Mutating a minibinder against a NUDIX domain-containing protein

The target is a NUDIX domain-containing protein from unclassified Caldilineaceae.

Target sequence: MARLRYVTGGGVVVCMDQVVLLDRPSRQEIRLPKGHVEPGEEPEVAARRETAEETGFADLRLLAGLGVQTVKFEYLNKRVRRTEHWFLYQLGSAVRQGRPPEDERQFRTMWRPWALARDLLTFEAERRILAEAILVWRKLQARA

Starting binder, 78 residues: MSKFDKVYKKFKDVLGDHLDEIFDKEEVEKLKKEGEEGILEFFSKLVERMLQKMSKMPKEERDEIMKKLNKLFSEYNK

The predicted pose of the binder on its target:
């Protein structure tokens, strides 16, 4: 059985005590922004780029790293190992960038309160990331 | 008074005319009829629309509004 390994970077974006989710109606999925780390690209750079591309929000201010998560599964007779780097961003302003057409067709953004956002996410791996993000964000707000 | 009406009034007290400029009456009535889901959709649209509107304001006004909105939303998050 062939093996496939790749690395992704993803973002949790917070504003006004809400987080952004990506609604993908064509697959009946609700996701966090995430995409491949390109060769030579740092994981945080990839996370920022993919988050901006998929959401259209350009002003992302890094608050913290959320760690690294490994997801293993089988797909099309391949053993897949995906290493996911996650980051917490504060949305800094309304500044927008254009989205690639495929992302614009595929994803609709929605803002949700933290607890509801976690429960709405389709995949358990992403729910774990949001649970970690809630804890990190609360610690940061307590210092303010 | 419905739960939506209570939520809307709290945001109206804070945002004043800004709220009426980003939501028309027809839209408010539609959201009100959708119950809890309507409240969540109101929050989602408010985040995006207020961010856009605040980008055109002086910094001092933006900071004051953001502080008040963060407080309102934090009271709703448990």
């Amino acid at each position: 059985m062939a093996r496939l390994r790749y690395v992704t970077g993803g973002g949790v974006v917070v504003c006004m005590d809400q987080v952004v989710l990506l609604d993908r109606p064509s697959r009946q999925e609700i996701r966090l922004p995430k995409g491949h780390v390109e060769p030579g690209e740092e994981p945080e750079v990839a996370a920022r780029r993919e988050t901006a591309e998929e959401t259209g929000f350009a002003d992302l201010r890094l608050l913290a790293g959320l760690g690294v998560q490994t997801v293993k599964f089988e797909y099309l007779n391949k053993r897949v190992r995906r290493t996911e780097h996650w980051f917490l961003y504060q949305l800094g302003s309304a500044v927008r960038q254009g989205r690639p057409p495929e992302d614009e067709r595929q994803f609709r953004t929605m803002w949700r309160p933290w607890a509801l956002a976690r429960d709405l996410l389709t995949f358990e791996a992403e729910r774990r990331i949001l649970a970690e993000a809630i804890l990190v964000w609360r610690k940061l707000q307590a210092r303010a | 008074m419905s739960k939506f009406d209570k939520v809307y009034k709290k945001f109206k007290d804070v945002l004043g005319d800004h709220l009426d400029e980003i939501f028309d009456k027809e839209e408010v009535e539609k959201l009100k009829k959708e119950g809890e889901e309507g409240i969540l959709e109101f929050f989602s649209k408010l985040v995006e629309r207020m961010l856009q509107k605040m980008s055109k304001m002086p910094k001092e006004e933006r900071d004051e509004i953001m502080k008040k909105l963060n407080k309102l939303f934090s009271e709703y998050n448990k």

Every structure and binding outcome here is a computer prediction, not a measurement.

The starting binder is our first template, the design a step must beat. Its Leu69, in helix 5, rests against target Met16. Does arginine in place of Leu69 raise binding?

Result: It doesn't; predicted binding falls sharply, and the template stays. The variant cannot be placed on the target with confidence, so there are no new contacts to read. A charged side chain probably makes a poor partner for the greasy methionine.

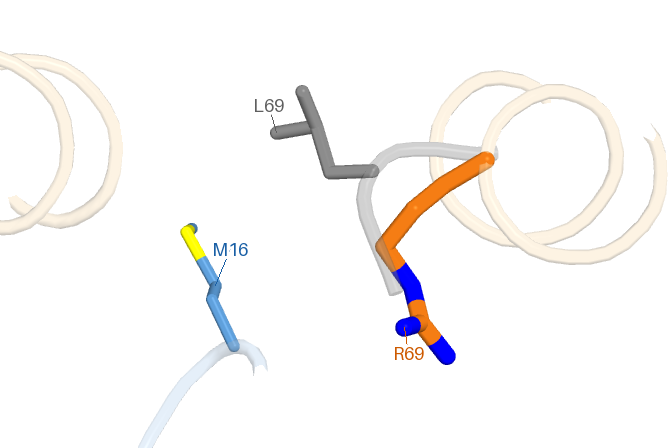
Arginine in place of Leu69 beside target Met16, with the variant laid onto the earlier pose (old side chain gray, new one orange, target residues blue). Dashes in these pictures mark polar contacts in a single prediction; the text goes by what most predictions agree on, which may be fewer bonds.

In helix 4, Leu40 lies against target Arg112 and Leu116, and Leu51 against target Cys15, Leu91 and Ala94. Does phenylalanine in place of both leucines bring about stronger binding?

Result: No; computed binding roughly matches the template, which we keep. Phe40 has the same partners, while Phe51 also reaches target Met16, Gly92 and Ser93. Both sites seem to have room for a ring, but touching more residues need not help.

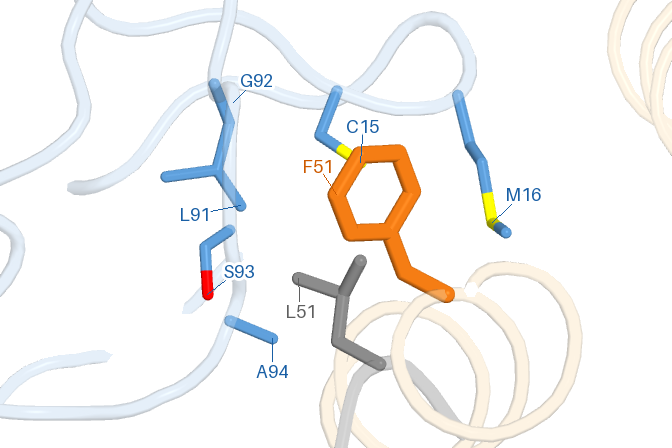
Phenylalanine in place of Leu51, among target Cys15, Met16, Leu91, Gly92, Ser93 and Ala94.

Gln52, in helix 4, only grazes target Ala94, and Asn70, in helix 5, grazes target Met16 and Asp17. How do alanine in place of Gln52 and threonine in place of Asn70 alter the interaction?

Result: The modelled interaction is enhanced, and this becomes the template. Ala52 remains peripheral, but Thr70 and binder Met54 now settle against target Met16. More nonpolar cover for that methionine may be the reason, though neither mutation can claim the credit alone.

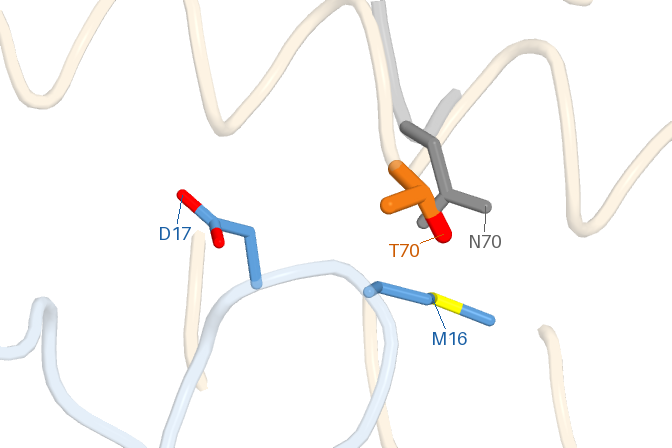
Threonine in place of Asn70, near target Met16 and Asp17.

Now take alanine in place of Lys45, lysine in place of Arg62 and methionine in place of Phe73. The first two positions make no lasting target contact; Phe73, in helix 5, meets target Met16 and Gln18. True or false: these mutations cost some binding?

Result: False; predicted binding improves, and all three are carried forward. Met73 keeps both partners and adds target Asp17. Binder Phe43 gains a backbone hydrogen bond to target Gln18, and Met50 takes over from Met54 against target Met16. A flexible methionine may fit better than a rigid ring, although the other two mutations could contribute.

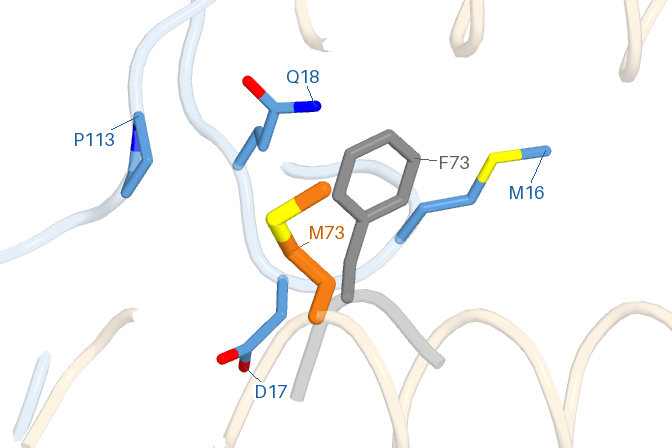
Methionine in place of Phe73, with target Met16, Asp17, Gln18 and Pro113.

In this template Leu40 touches target Leu116, and Ala52 skims target Ala94. With glutamate in place of Leu40 and lysine in place of Ala52, does the variant retain, exceed or fall short of the template's binding?

Result: It falls far short in the prediction and is dropped. Both new residues keep the old neighbors, but binder Phe43 loses its hydrogen bond to target Gln18. A carboxylate against target Leu116 is a plausible burden, though this pair alone cannot prove it.

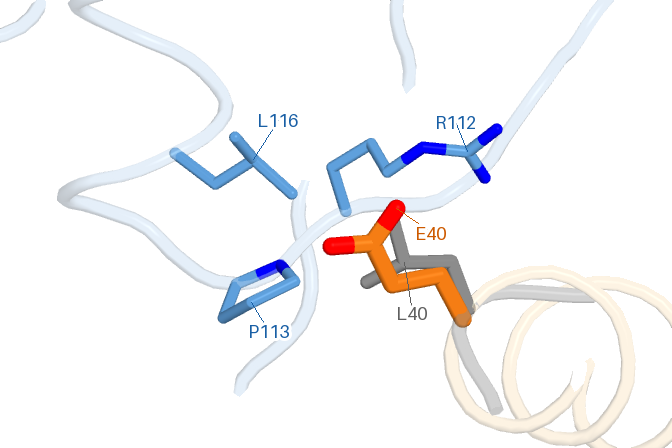
Glutamate in place of Leu40, near target Arg112, Pro113 and Leu116.

Phe43, in helix 4, makes that backbone bond to target Gln18, while Ser74, in helix 5, brushes target Asp17. Would you expect tyrosine in place of Phe43, with proline in place of Ser74, to keep, gain or lose binding?

Result: It is likely to lose a great deal, so the template stands. Tyr43 lies against target Gln18 and Pro113 without the bond. Pro74 makes a backbone hydrogen bond to target Arg138, but binder Asn77 loses its bond to the backbone of target Asp17. Proline may distort the helix leading to Asn77; tyrosine's share is unknown.

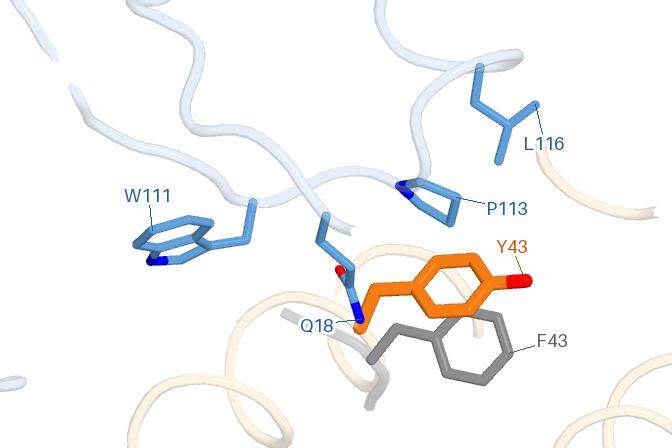
Tyrosine in place of Phe43, with target Gln18, Trp111, Pro113 and Leu116.

Glu48, in helix 4, forms a salt bridge with target Arg96, hydrogen-bonds to Trp111, and leans on Trp111 and Phe57. Ala52 skims target Ala94, and Met73 spans target Met16 to Gln18. Do glutamine in place of Glu48, serine in place of Ala52 and leucine in place of Met73 raise binding?

Result: They don't; computed binding drops steeply, and none is kept. Gln48 holds only target Trp111, Leu73 only target Met16, and Ser52 stays marginal. Neutral glutamine cannot form the salt bridge, and branched leucine has less reach than methionine, so either could be responsible.

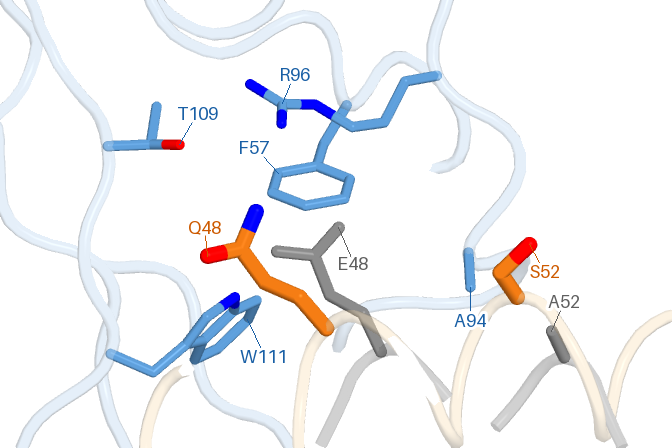
Glutamine in place of Glu48 and serine in place of Ala52, with target Phe57, Ala94, Arg96, Thr109 and Trp111.

Asn77, in the binder's terminal loop, hydrogen-bonds to target Asp17 and to the backbones of Asp17, Trp114 and Ala115. Leu46, in helix 4, hardly reaches target Met16, and Glu48 pairs with target Arg96. Do tyrosine in place of Leu46, glutamine in place of Glu48 and aspartate in place of Asn77 bring about stronger binding?

Result: No, predicted binding weakens greatly, and the template is unchanged. Tyr46 gains a hydrogen bond to the backbone of target Met16, but the salt bridge goes, and Asp77 merely grazes target Arg138. Aspartate lacks asparagine's hydrogen-bond donor and would repel target Asp17, which may explain why that network vanishes.

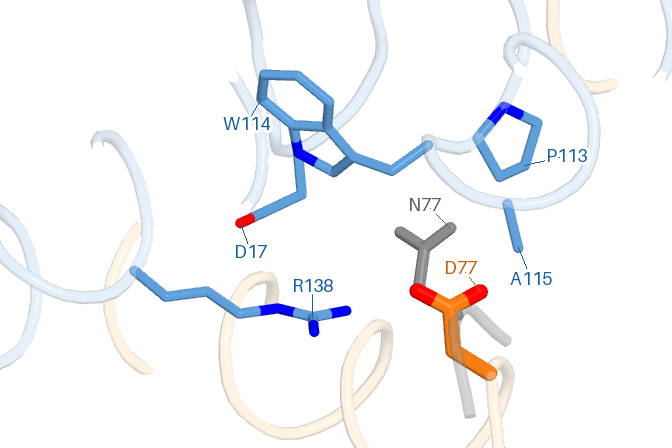
Aspartate in place of Asn77, with target Asp17, Pro113, Trp114, Ala115 and Arg138.

Return to Phe43, whose backbone bonds to target Gln18. How does tryptophan in place of Phe43, on its own, alter the interaction?

Result: The interaction is predicted to be enhanced, and Trp43 joins the template. The bond survives, and both Trp43 and binder Met73 now press on target Pro113. Proline rings are good partners for aromatic faces, and the larger indole probably bridges a gap that phenylalanine leaves open.

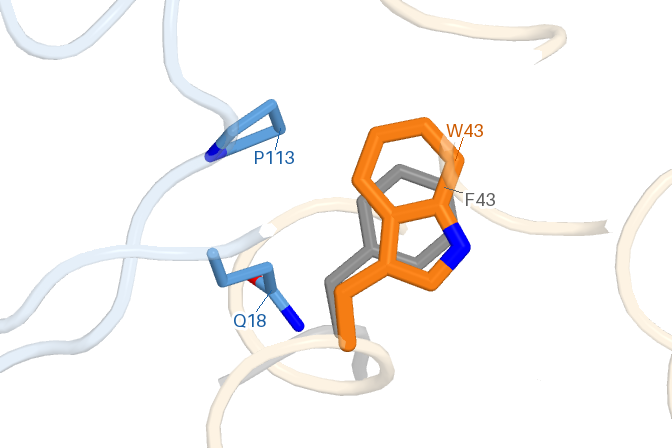
Tryptophan in place of Phe43, beside target Gln18 and Pro113.

Met73 now contacts target Met16, Asp17, Gln18 and Pro113. True or false: phenylalanine in place of Met73, restoring the original residue, costs some binding?

Result: True, modelled binding is lost, and Met73 stays. The ring reaches only target Met16 and Gln18, while binder Trp43 and Asn77 lose their bonds to target Gln18 and Ala115, respectively. This single mutation supports the idea that a flexible chain suits this spot.

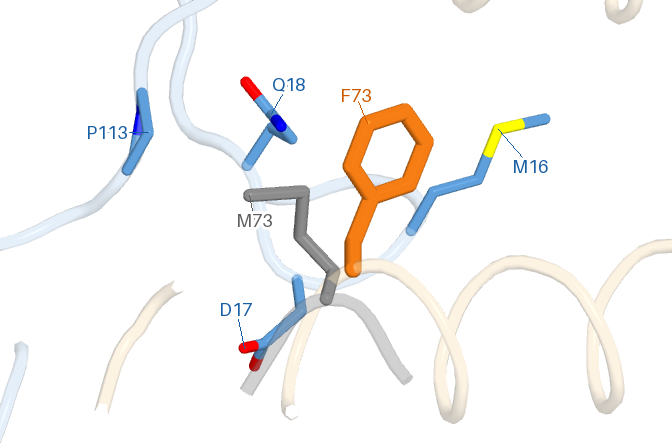
Phenylalanine in place of Met73, with target Met16, Asp17, Gln18 and Pro113.

Besides its hydrogen bonds, Asn77 sits against target Pro113 and Trp114. Does phenylalanine in place of Asn77 retain, exceed or fall short of the template's binding?

Result: It is computed to fall far short and is set aside. Phe77 finds target Pro113 and Leu116, but its ring cannot make the amide's bonds. Nonpolar contact appears to be no substitute for them.

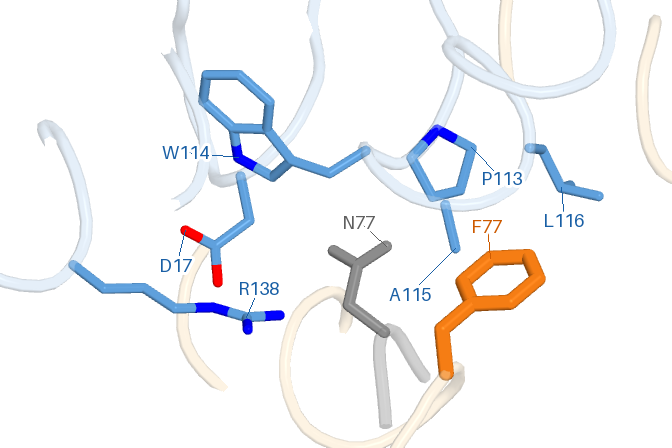
Phenylalanine in place of Asn77, with target Asp17, Pro113, Trp114, Ala115, Leu116 and Arg138.

Val47, in helix 4, nestles among target Cys15, Gln18 and Trp111. Would you expect alanine in place of Val47 to keep, gain or lose binding?

Result: It is likely to lose binding, so valine remains. Ala47 only brushes target Cys15, Met16 and Gln18. Removing two methyl groups presumably leaves the hollow underfilled.

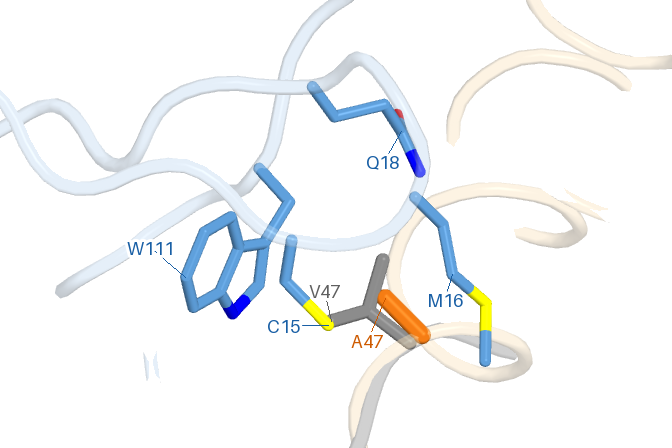
Alanine in place of Val47, near target Cys15, Met16, Gln18 and Trp111.

Leu40 lies on target Arg112 and Leu116, and Leu51 on target Cys15, Leu91, Ser93 and Ala94. Do tryptophan in place of Leu40 and asparagine in place of Leu51 raise binding?

Result: They don't; they lower predicted binding and are discarded. Trp40 adds target Pro113. Asn51 hydrogen-bonds to the backbones of target Gly92 and Ala94 but leaves Leu91. Those bonds may not repay burying a polar amide, though tryptophan's bulk could also matter.

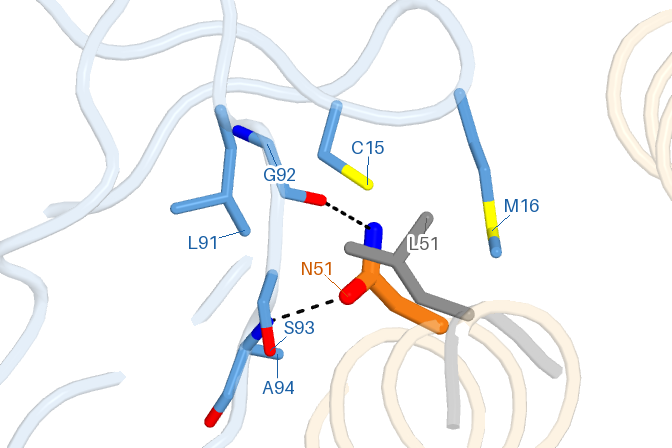
Asparagine in place of Leu51, among target Cys15, Met16, Leu91, Gly92, Ser93 and Ala94.

Glu48 contacts target Phe57 and Arg96, Ala52 skims target Ala94, and Leu69 covers target Met16. Do leucine in place of Glu48, valine in place of Ala52 and glutamate in place of Leu69 bring about stronger binding?

Result: No, modelled binding weakens severely, and we keep the template. Leu48 meets target Phe57, Ala94 and Trp111 but forfeits the salt bridge, while Val52 stays marginal. Glu69 still touches target Met16, yet brings its negative charge close to Asp17. The lost attraction and new repulsion are both suspects.

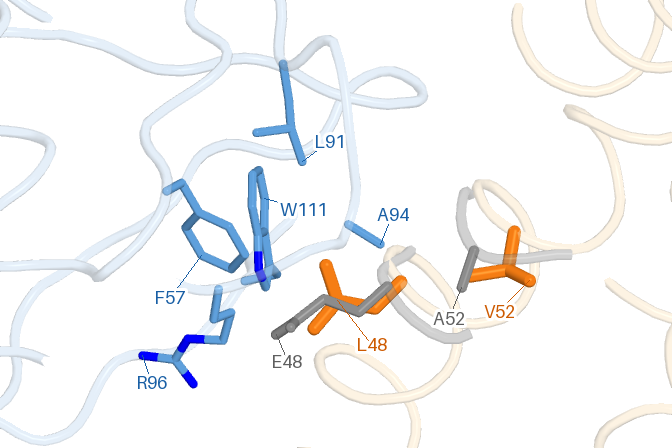
Leucine in place of Glu48 and valine in place of Ala52, with target Phe57, Leu91, Ala94, Arg96 and Trp111.

Ala52 has only fleeting contact with target Ala94. How does lysine in place of Ala52, this time alone, alter the interaction?

Result: It leaves the predicted interaction about unaltered and is not adopted. Lys52 lies against target Ala94, and binder Met50 slips off target Met16. This edge position seems tolerant, which points to Glu40 as the trouble in the earlier pairing, though the template has since changed.

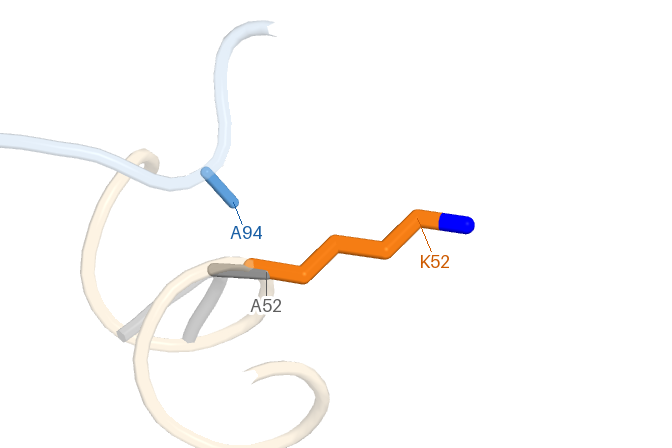
Lysine in place of Ala52, beside target Ala94.

Consider again Val47, enclosed by target Cys15, Gln18 and Trp111. True or false: tyrosine in place of Val47 costs some binding?

Result: True, the predicted loss is large, and valine stays. No trustworthy arrangement of the complex emerges. Taken with the alanine variant, this suggests a tight hollow that alanine underfills and tyrosine overcrowds.

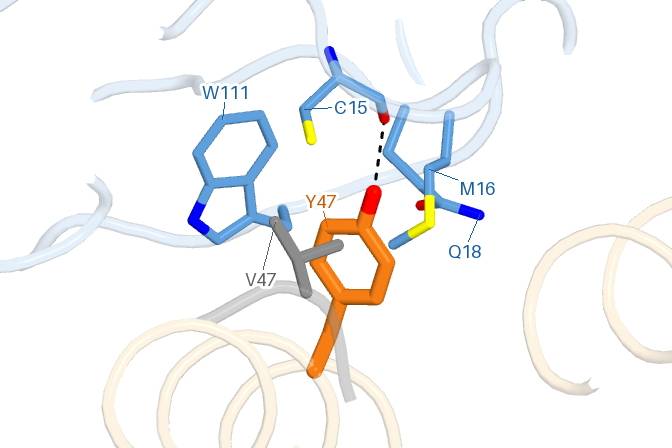
Tyrosine in place of Val47, with target Cys15, Met16, Gln18 and Trp111.

In helix 5, Lys62 has no stable target contact, Leu69 covers target Met16, and Ser74 brushes target Asp17. With alanine in place of Lys62, phenylalanine in place of Leu69 and glutamate in place of Ser74, does the variant retain, exceed or fall short of the template's binding?

Result: It falls far short in the prediction and is not kept. Phe69 still meets target Met16, Ala62 grazes target Val95, and Glu74 finds no steady partner. The binder shifts on the target, breaking the bonds from its Trp43 to target Gln18 and its Ser44 to target Trp111. The contacts don't reveal which mutation moves it.

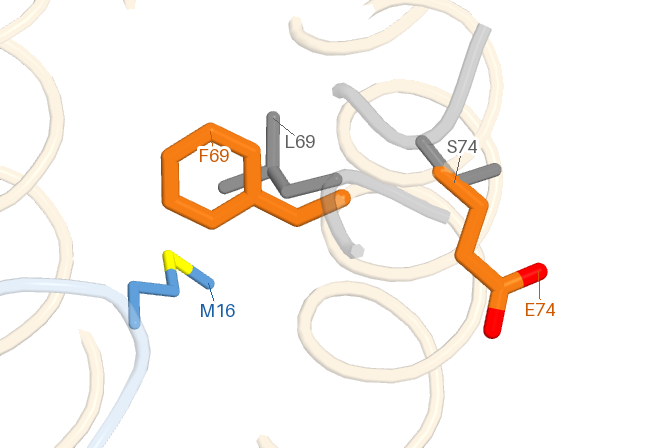
Phenylalanine in place of Leu69 and glutamate in place of Ser74, with target Met16 and the old binder laid onto the new pose.

The best design is therefore the template carrying Trp43, Ala45, Ala52, Lys62, Thr70 and Met73. Its modelled interface is confident, and it is predicted to bind far better than the starting binder.

Final sequence: MSKFDKVYKKFKDVLGDHLDEIFDKEEVEKLKKEGEEGILEFWSALVERMLAKMSKMPKEEKDEIMKKLTKLMSEYNK

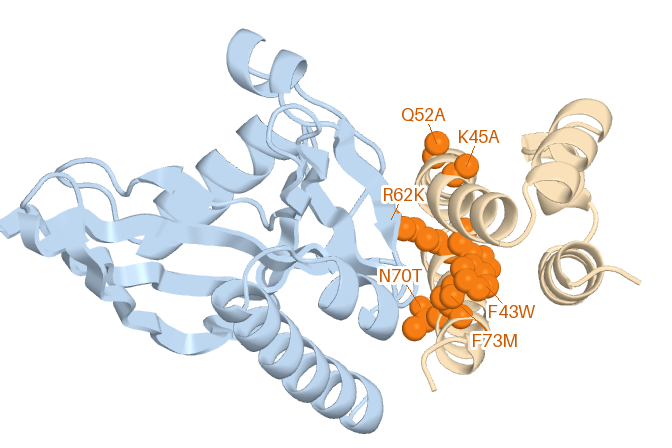
The whole final complex, with the target pale blue, the binder pale orange and side chains that differ from the start as orange spheres.

What does this target want from a binder? Along helix 4, the predictions favor nonpolar residues at 40 and 51, against target Leu116 and Leu91, tryptophan at 43 on target Pro113, and valine at 47 beside target Cys15 and Trp111. Binder Glu48 and Glu41 supply salt bridges to target Arg96 and Arg112, and Ser44 bonds to the backbone of target Trp111. Binder Met50, Met66, Leu69 and a flexible Met73 give target Met16 a nonpolar cover, while Asn77 ties target Asp17 to Trp114 and Ala115. Position 52 looks forgiving.

The predictions disfavor arginine at 69, shrinking or greatly enlarging Val47, and phenylalanine at 73 or 77. With less certainty, since these mutations came in groups, they also argue against removing the charge at 48, acidic residues at 40, 69 or 77, asparagine at 51 and proline at 74.